The target is a putative GCN5-related N-acetyltransferase from Actinomycetes, or possibly one domain of it. Its binding site pairs a strand near the N-terminus with a helical surface rich in arginine and glutamate.

The target sequence: MSEIKIKLADFDDPDVQRLVTANLRDLSERYGGTGDDTPISGADFTPPNGAFLVASLDGKLIGSAGWRRHGASDAELKRMFTLAEARGRGVARRMLAAIEESAREAGCSRVILETGDKQPEAIALYESAGYVRIEDFGFYAGHEGVLSYAKPL

The 75-residue minibinder that serves as the first baseline: EPIPINSHVTDPVALRKQARAAELLAIVLRRKGIDYSNMTVKDTFPDGGDYILVVKEGDEFEFFSLKKLEKEAAQ

Predicted starting complex, target first:
Amino acid sequence: MSEIKIKLADFDDPDVQRLVTANLRDLSERYGGTGDDTPISGADFTPPNGAFLVASLDGKLIGSAGWRRHGASDAELKRMFTLAEARGRGVARRMLAAIEESAREAGCSRVILETGDKQPEAIALYESAGYVRIEDFGFYAGHEGVLSYAKPL
Amino acid sequence: EPIPINSHVTDPVALRKQARAAELLAIVLRRKGIDYSNMTVKDTFPDGGDYILVVKEGDEFEFFSLKKLEKEAAQ
Repeated sequence: MSEIKIKLADFDDPDVQRLVTANLRDLSERYGGTGDDTPISGADFTPPNGAFLVASLDGKLIGSAGWRRHGASDAELKRMFTLAEARGRGVARRMLAAIEESAREAGCSRVILETGDKQPEAIALYESAGYVRIEDFGFYAGHEGVLSYAKPL
Repeated sequence: EPIPINSHVTDPVALRKQARAAELLAIVLRRKGIDYSNMTVKDTFPDGGDYILVVKEGDEFEFFSLKKLEKEAAQ
């Protein structure tokens, strides 16, 4: 069986941006609008205050995720996405492990994230990976349907 | 030559598992002629068996099945 490889990527790379666009389309189908209005740029994902990672299988990009520093010690997970044809292969769980290690190496003390009630598969993933509910913190704090999670590093 | 371990884990059982996994990985990769000089074992996690998270050159993440390594090393 081919191995999943995860590596640092340039957020602004056209191939990476195709995955980001696919992620936003999926979110738009669930929630409407743009999918996610949170302001994000490539600068957010530049080490050491952030990173953007891509997963590949047999040389094909199949998923992506990034983190950016939030406050002094938190890493905010953004843009977690796996292509539909690559789901069910543990890509998202391996991506979480890589994000957590990347953030820990950069000196962050926990990962935080916002997800929503229309993403039951994401909720299941995060809870099974040891994430717990926290008070809302981010762009969507106070919005109906937002679910905020954290995991210590 | 051994693959270094640089893990945040303090549980002695987990650390022994990482040490064993690093040893098996070095045997398997050496037999395949694969350069592992820039690899570091960082963690293990369950996913249908134990997996090892390895960081290569600080920016690439690879995952190896402990079960698969045991089988290959016994070859």

Every structure and every effect on binding here is predicted by a model, not measured in a laboratory.

If you try L53F+F63K in the binder, what do you expect? A large decline in predicted binding. In the baseline, binder L53 rests against target E101, and F63 against target I6 and R94. The changed binder cannot be placed reliably, and either change could be responsible.

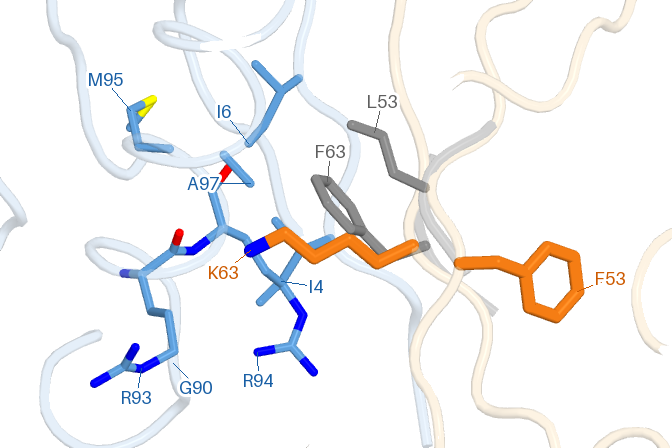
L53F+F63K overlaid on the baseline pose near target I6, R94 and A97, with old side chains gray, new ones orange and target residues blue. Throughout, dashed lines are the polar contacts of just the one model drawn; the text follows the consensus of the predictions, so the two can differ.

Does D47W+F63I strengthen the binder's hold? No, predicted binding gets much weaker. Binder D47 normally lies against target R93 and forms a salt bridge with R94, which tryptophan cannot do. With F63 also replaced and no dependable complex to inspect, the effects can't be separated.

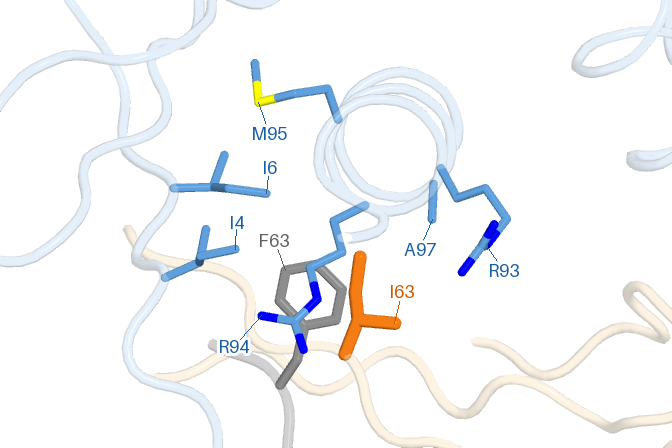
F63I beside target I6, R94 and A97.

Is F63L alone beneficial, detrimental or neutral? Strongly detrimental in the prediction, with no convincing fit. Leucine is still hydrophobic, so the patch at target I6 and R94 seems to need phenylalanine's size or flat face as well.

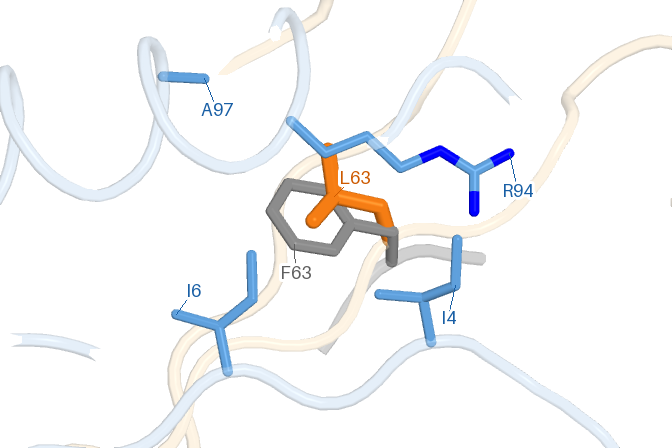
F63L beside target I4, I6, R94 and A97.

What would you anticipate from D47P+Y51R? A steep predicted decline. Both original residues engage target R94, D47 by a salt bridge and Y51 by a hydrogen bond and packing. The new placement is uncertain, but removing an acid and adding a positive charge near arginine is plausibly unfavorable, and proline may distort the binder's first strand.

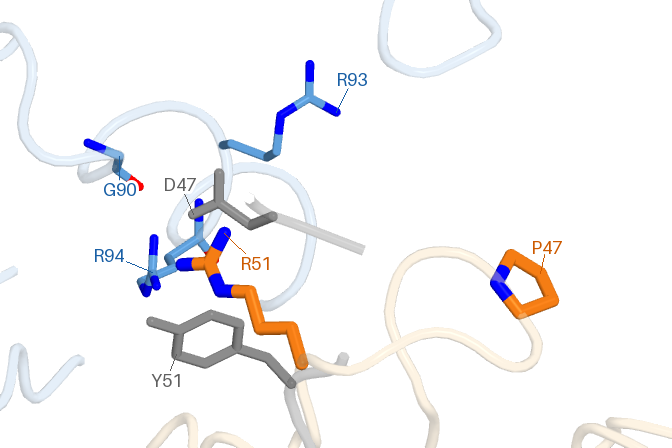
D47P+Y51R overlaid on the baseline pose near target G90, R93 and R94.

Does H8W+L53N tighten the grip? No, modelled binding is far weaker, with no settled arrangement. The changes replace a loop histidine that hydrogen-bonds to target R104 and make the side chain beside target E101 polar. Either might hurt.

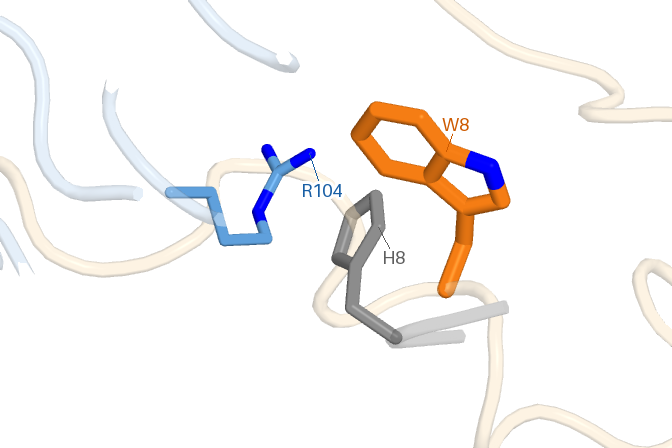
H8W overlaid on the baseline pose beside target R104.

How would you label F63K on its own: helpful, harmful or neutral? Very harmful, the model predicts, and the binder again lacks a reliable position. Lysine probably covers target I6 poorly while bringing a like charge toward R94, so the earlier pairing did not need L53F to suffer.

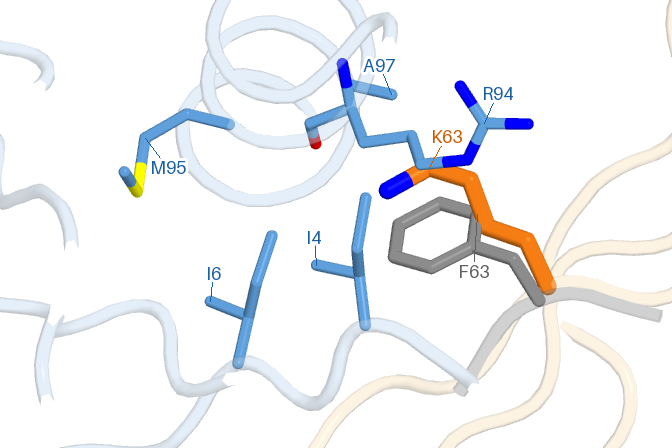
F63K overlaid on the baseline pose near target I6 and R94.

What happens if you try D59E+E60P? Predicted binding declines. Binder D59 packs against target L8 and shares a backbone hydrogen bond with it, whereas E59 makes no lasting contact. P60 still meets target K7, but proline may disturb the neighboring backbone. Elsewhere, binder F61 loses touch with the target's L53, and binder D43 approaches the like-charged target E100.

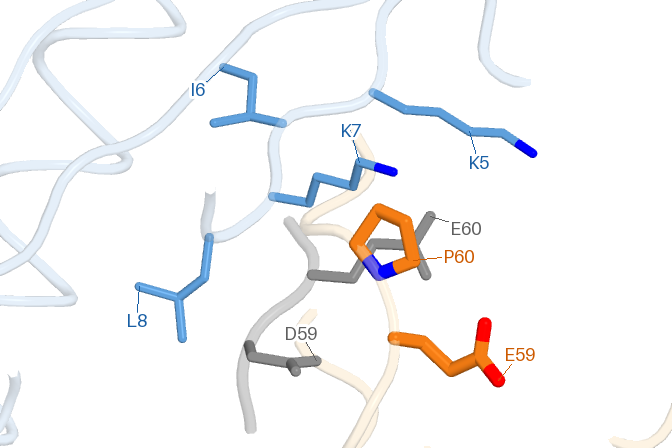
D59E+E60P along target K5, I6, K7 and L8.

Does F63Q improve the hold? No, the computed hold is much weaker. Glutamine packs against target R94 and hydrogen-bonds to its backbone, but gives up I6. Binder F61 also stops packing on I6, and the D47 salt bridge and D59 backbone bond disappear. A new salt bridge from binder K56 to target E105 apparently cannot compensate.

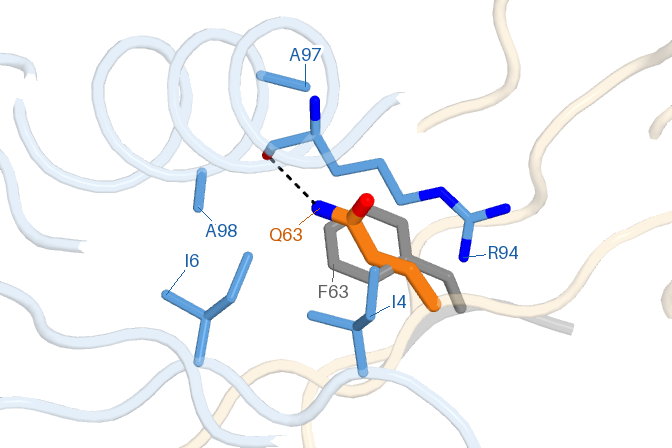
F63Q among target I6, R94, A97 and A98.

Is binder L53D beneficial, detrimental or neutral? Severely detrimental to predicted binding. No trustworthy complex emerges, but a likely cause is that an acid replaces the leucine lying against the negatively charged target E101.

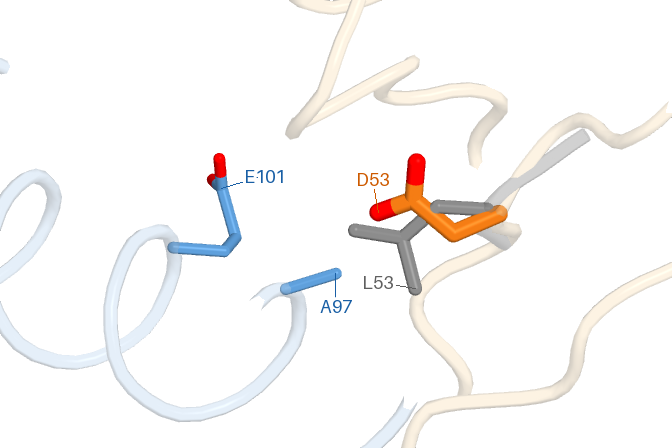
L53D overlaid on the baseline pose near target A97 and E101.

What do you expect from K42R+F63Y? A large predicted drop, with no clear docking position. Binder K42 forms salt bridges with target E101 and E105, and arginine keeps that charge in a different shape. Tyrosine adds a hydroxyl to the ring beside target I6. Both changes are conservative, and which one costs more is unresolved.

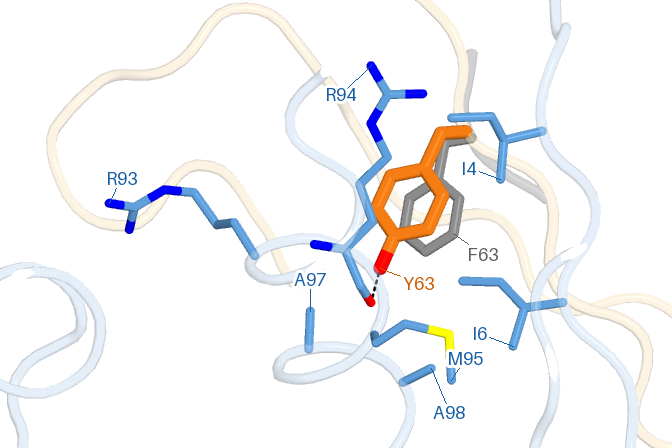
F63Y near target I6, R94, A97 and A98.

Does H8E+D59Y strengthen binding? No, predicted binding stays roughly level, and the baseline is kept. E8 lets go of target R104, and binder D47 loses its salt bridge to R94. Y59 preserves the backbone bond and packing with target L8 while reaching P47 and S102, so gains and losses may cancel.

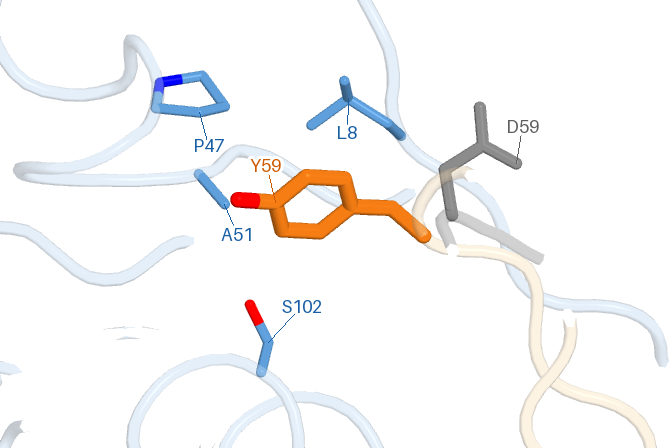
D59Y near target L8, P47 and S102.

Would you call F61I+E62D helpful, harmful or neutral? Very harmful in the model, leaving the binder's position unresolved. Binder F61 pairs its backbone with target I6 and nestles among target I6, L53, A98 and E101, while E62 only grazes target K5. Losing the ring is the likelier cause, though it isn't tested alone.

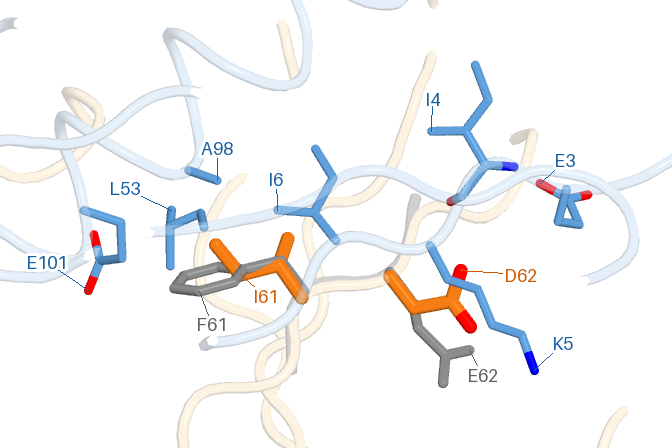
F61I+E62D overlaid on the baseline pose near target K5, I6, L53, A98 and E101.

If you try H8W+L53H, what follows? A sharp fall in predicted binding, without a credible complex. Tryptophan may fit poorly beside target R104, or histidine may be a poor substitute for leucine against target E101.

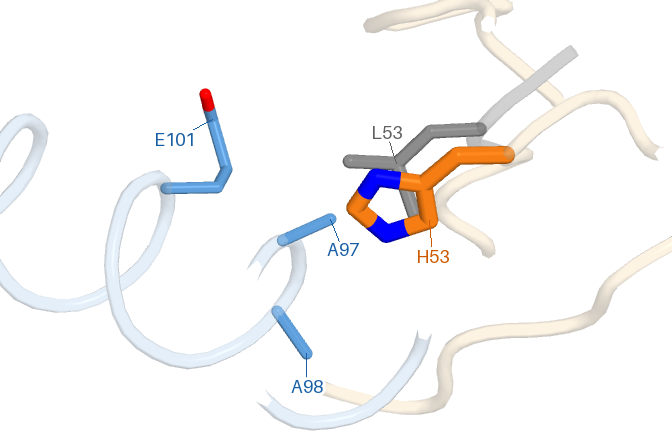
L53H near target A97, A98 and E101.

Does V28I help the binder hold on? Yes, predicted binding strengthens, and this design becomes the baseline. V28, in the binder's first helix, has no stable target contact, while the larger isoleucine just brushes target M1. Binder F63 also gains packing against target A97. These small shifts only partly explain the gain.

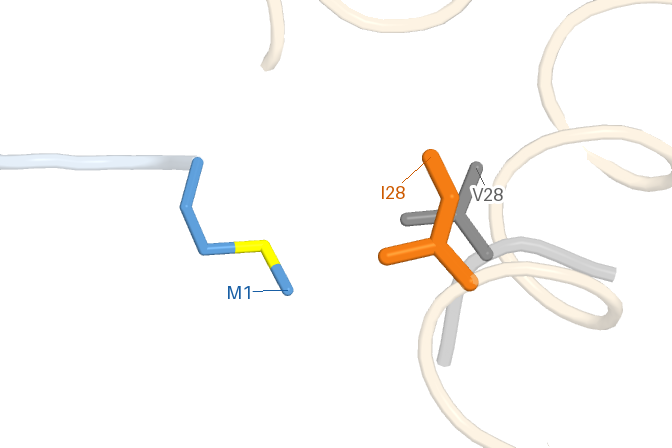
V28I beside target M1.

Is F45Y+F61Y beneficial, detrimental or neutral? Greatly beneficial in the prediction, and both changes join the baseline. On the first strand, Y45 keeps its predecessor's contact with target A97 and extends to R93. Y61 retains the backbone bond to target I6 and the packing on I6, A98 and E101, but leaves target L53.

Elsewhere, binder I28 settles against target M1, and K56 bridges to target E105. Against that, binder Y51 and L53 lose packing, D59 loses its backbone bond, and D43 nears target E100. With so much shifting, neither tyrosine can take sole credit.

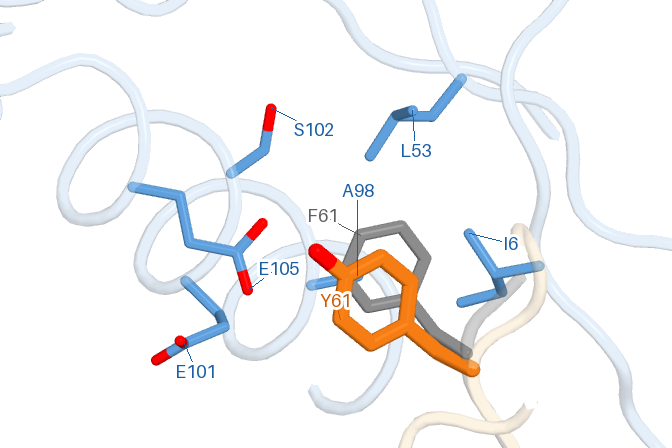
F61Y among target I6, L53, A98 and E101.

What would you anticipate from D43W+F63L? A large predicted decline, with no reliable placement. Tryptophan removes the binder's acid near target E100, but F63, now also hydrogen-bonded through the backbone to target S2, loses its ring against I6 and R94. F63L was damaging alone, making it the main suspect.

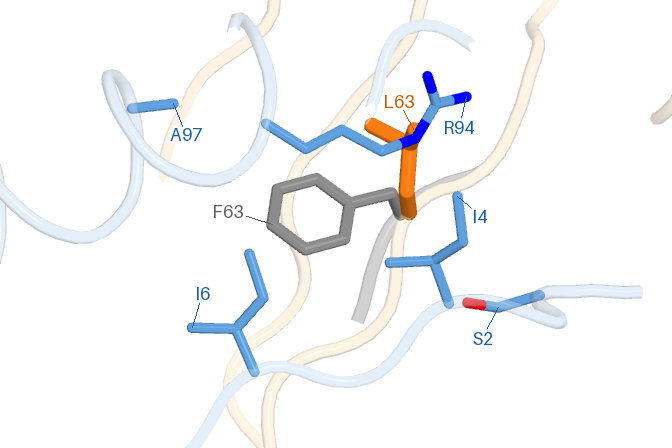
F63L overlaid on the baseline pose near target S2, I6 and R94.

Does H8P+E62F strengthen the hold? Yes, modelled binding improves, and both changes carry forward. P8 lies against target R104 and F62 against target K5, as the old residues did. The new contacts appear at target E101, which gains a salt bridge from binder K56 and a hydrogen bond from Y61. A stiffer loop or a ring against the lysine might help seat the binder.

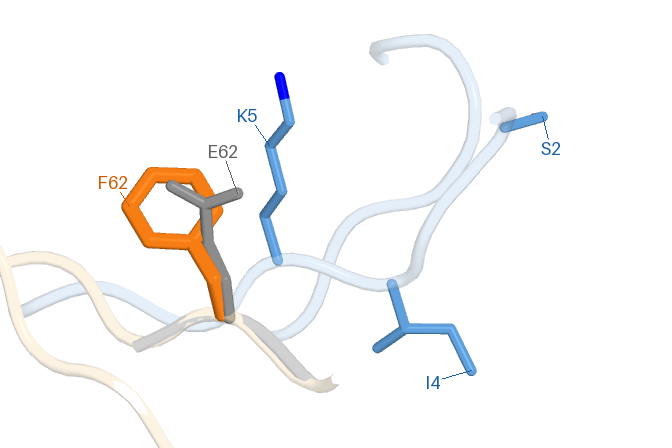
E62F near target S2, I4 and K5.

Which label fits K42A+Y61L: beneficial, detrimental or neutral? Detrimental to predicted binding, so the baseline stands. A42 still touches target E101 but cannot form a salt bridge. L61 keeps the backbone bond to target I6, yet packs only on A98 and loses the hydrogen bond to E101. Binder K56 loses its bridge to E101 too, suggesting that engaging this glutamate matters.

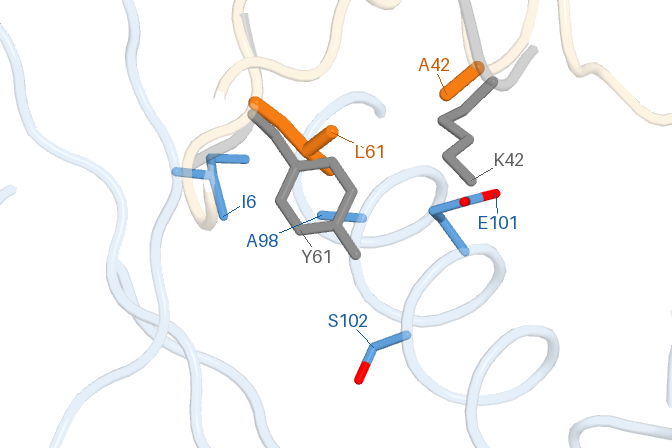
K42A+Y61L near target I6, A98 and E101.

The best design combines H8P+V28I+F45Y+F61Y+E62F and is predicted to bind far better than the start.

Its sequence: EPIPINSPVTDPVALRKQARAAELLAIILRRKGIDYSNMTVKDTYPDGGDYILVVKEGDEYFFFSLKKLEKEAAQ

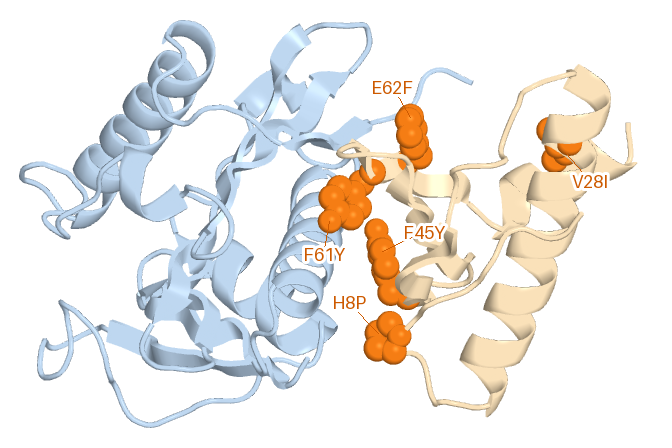
The final complex, with the target pale blue, the binder pale orange and side chains that differ from the start as orange spheres.

The predictions favor a binder strand running along the target's N-terminal strand, with backbone bonds from binder positions 59 and 61 to target L8 and I6. Aromatic side chains carry much of this interface: F63 against target I6 and R94, tyrosine or phenylalanine at 61 against I6, A98 and E101, and F62 and F64 against K5 and M1. On the helical side, they favor binder K42 and K56 pairing with target E101, K56 also reaching E105, and Y45 spanning R93 and A97. Isoleucine is preferred to valine at binder position 28, while loop positions 8 and 59 accept some variety.

The clearest things to avoid are an acid at binder position 53 and replacing F63, where leucine, lysine and glutamine each fare badly alone. Designs that drop the ring at 61 also have weaker predicted binding, although that evidence comes only from paired changes.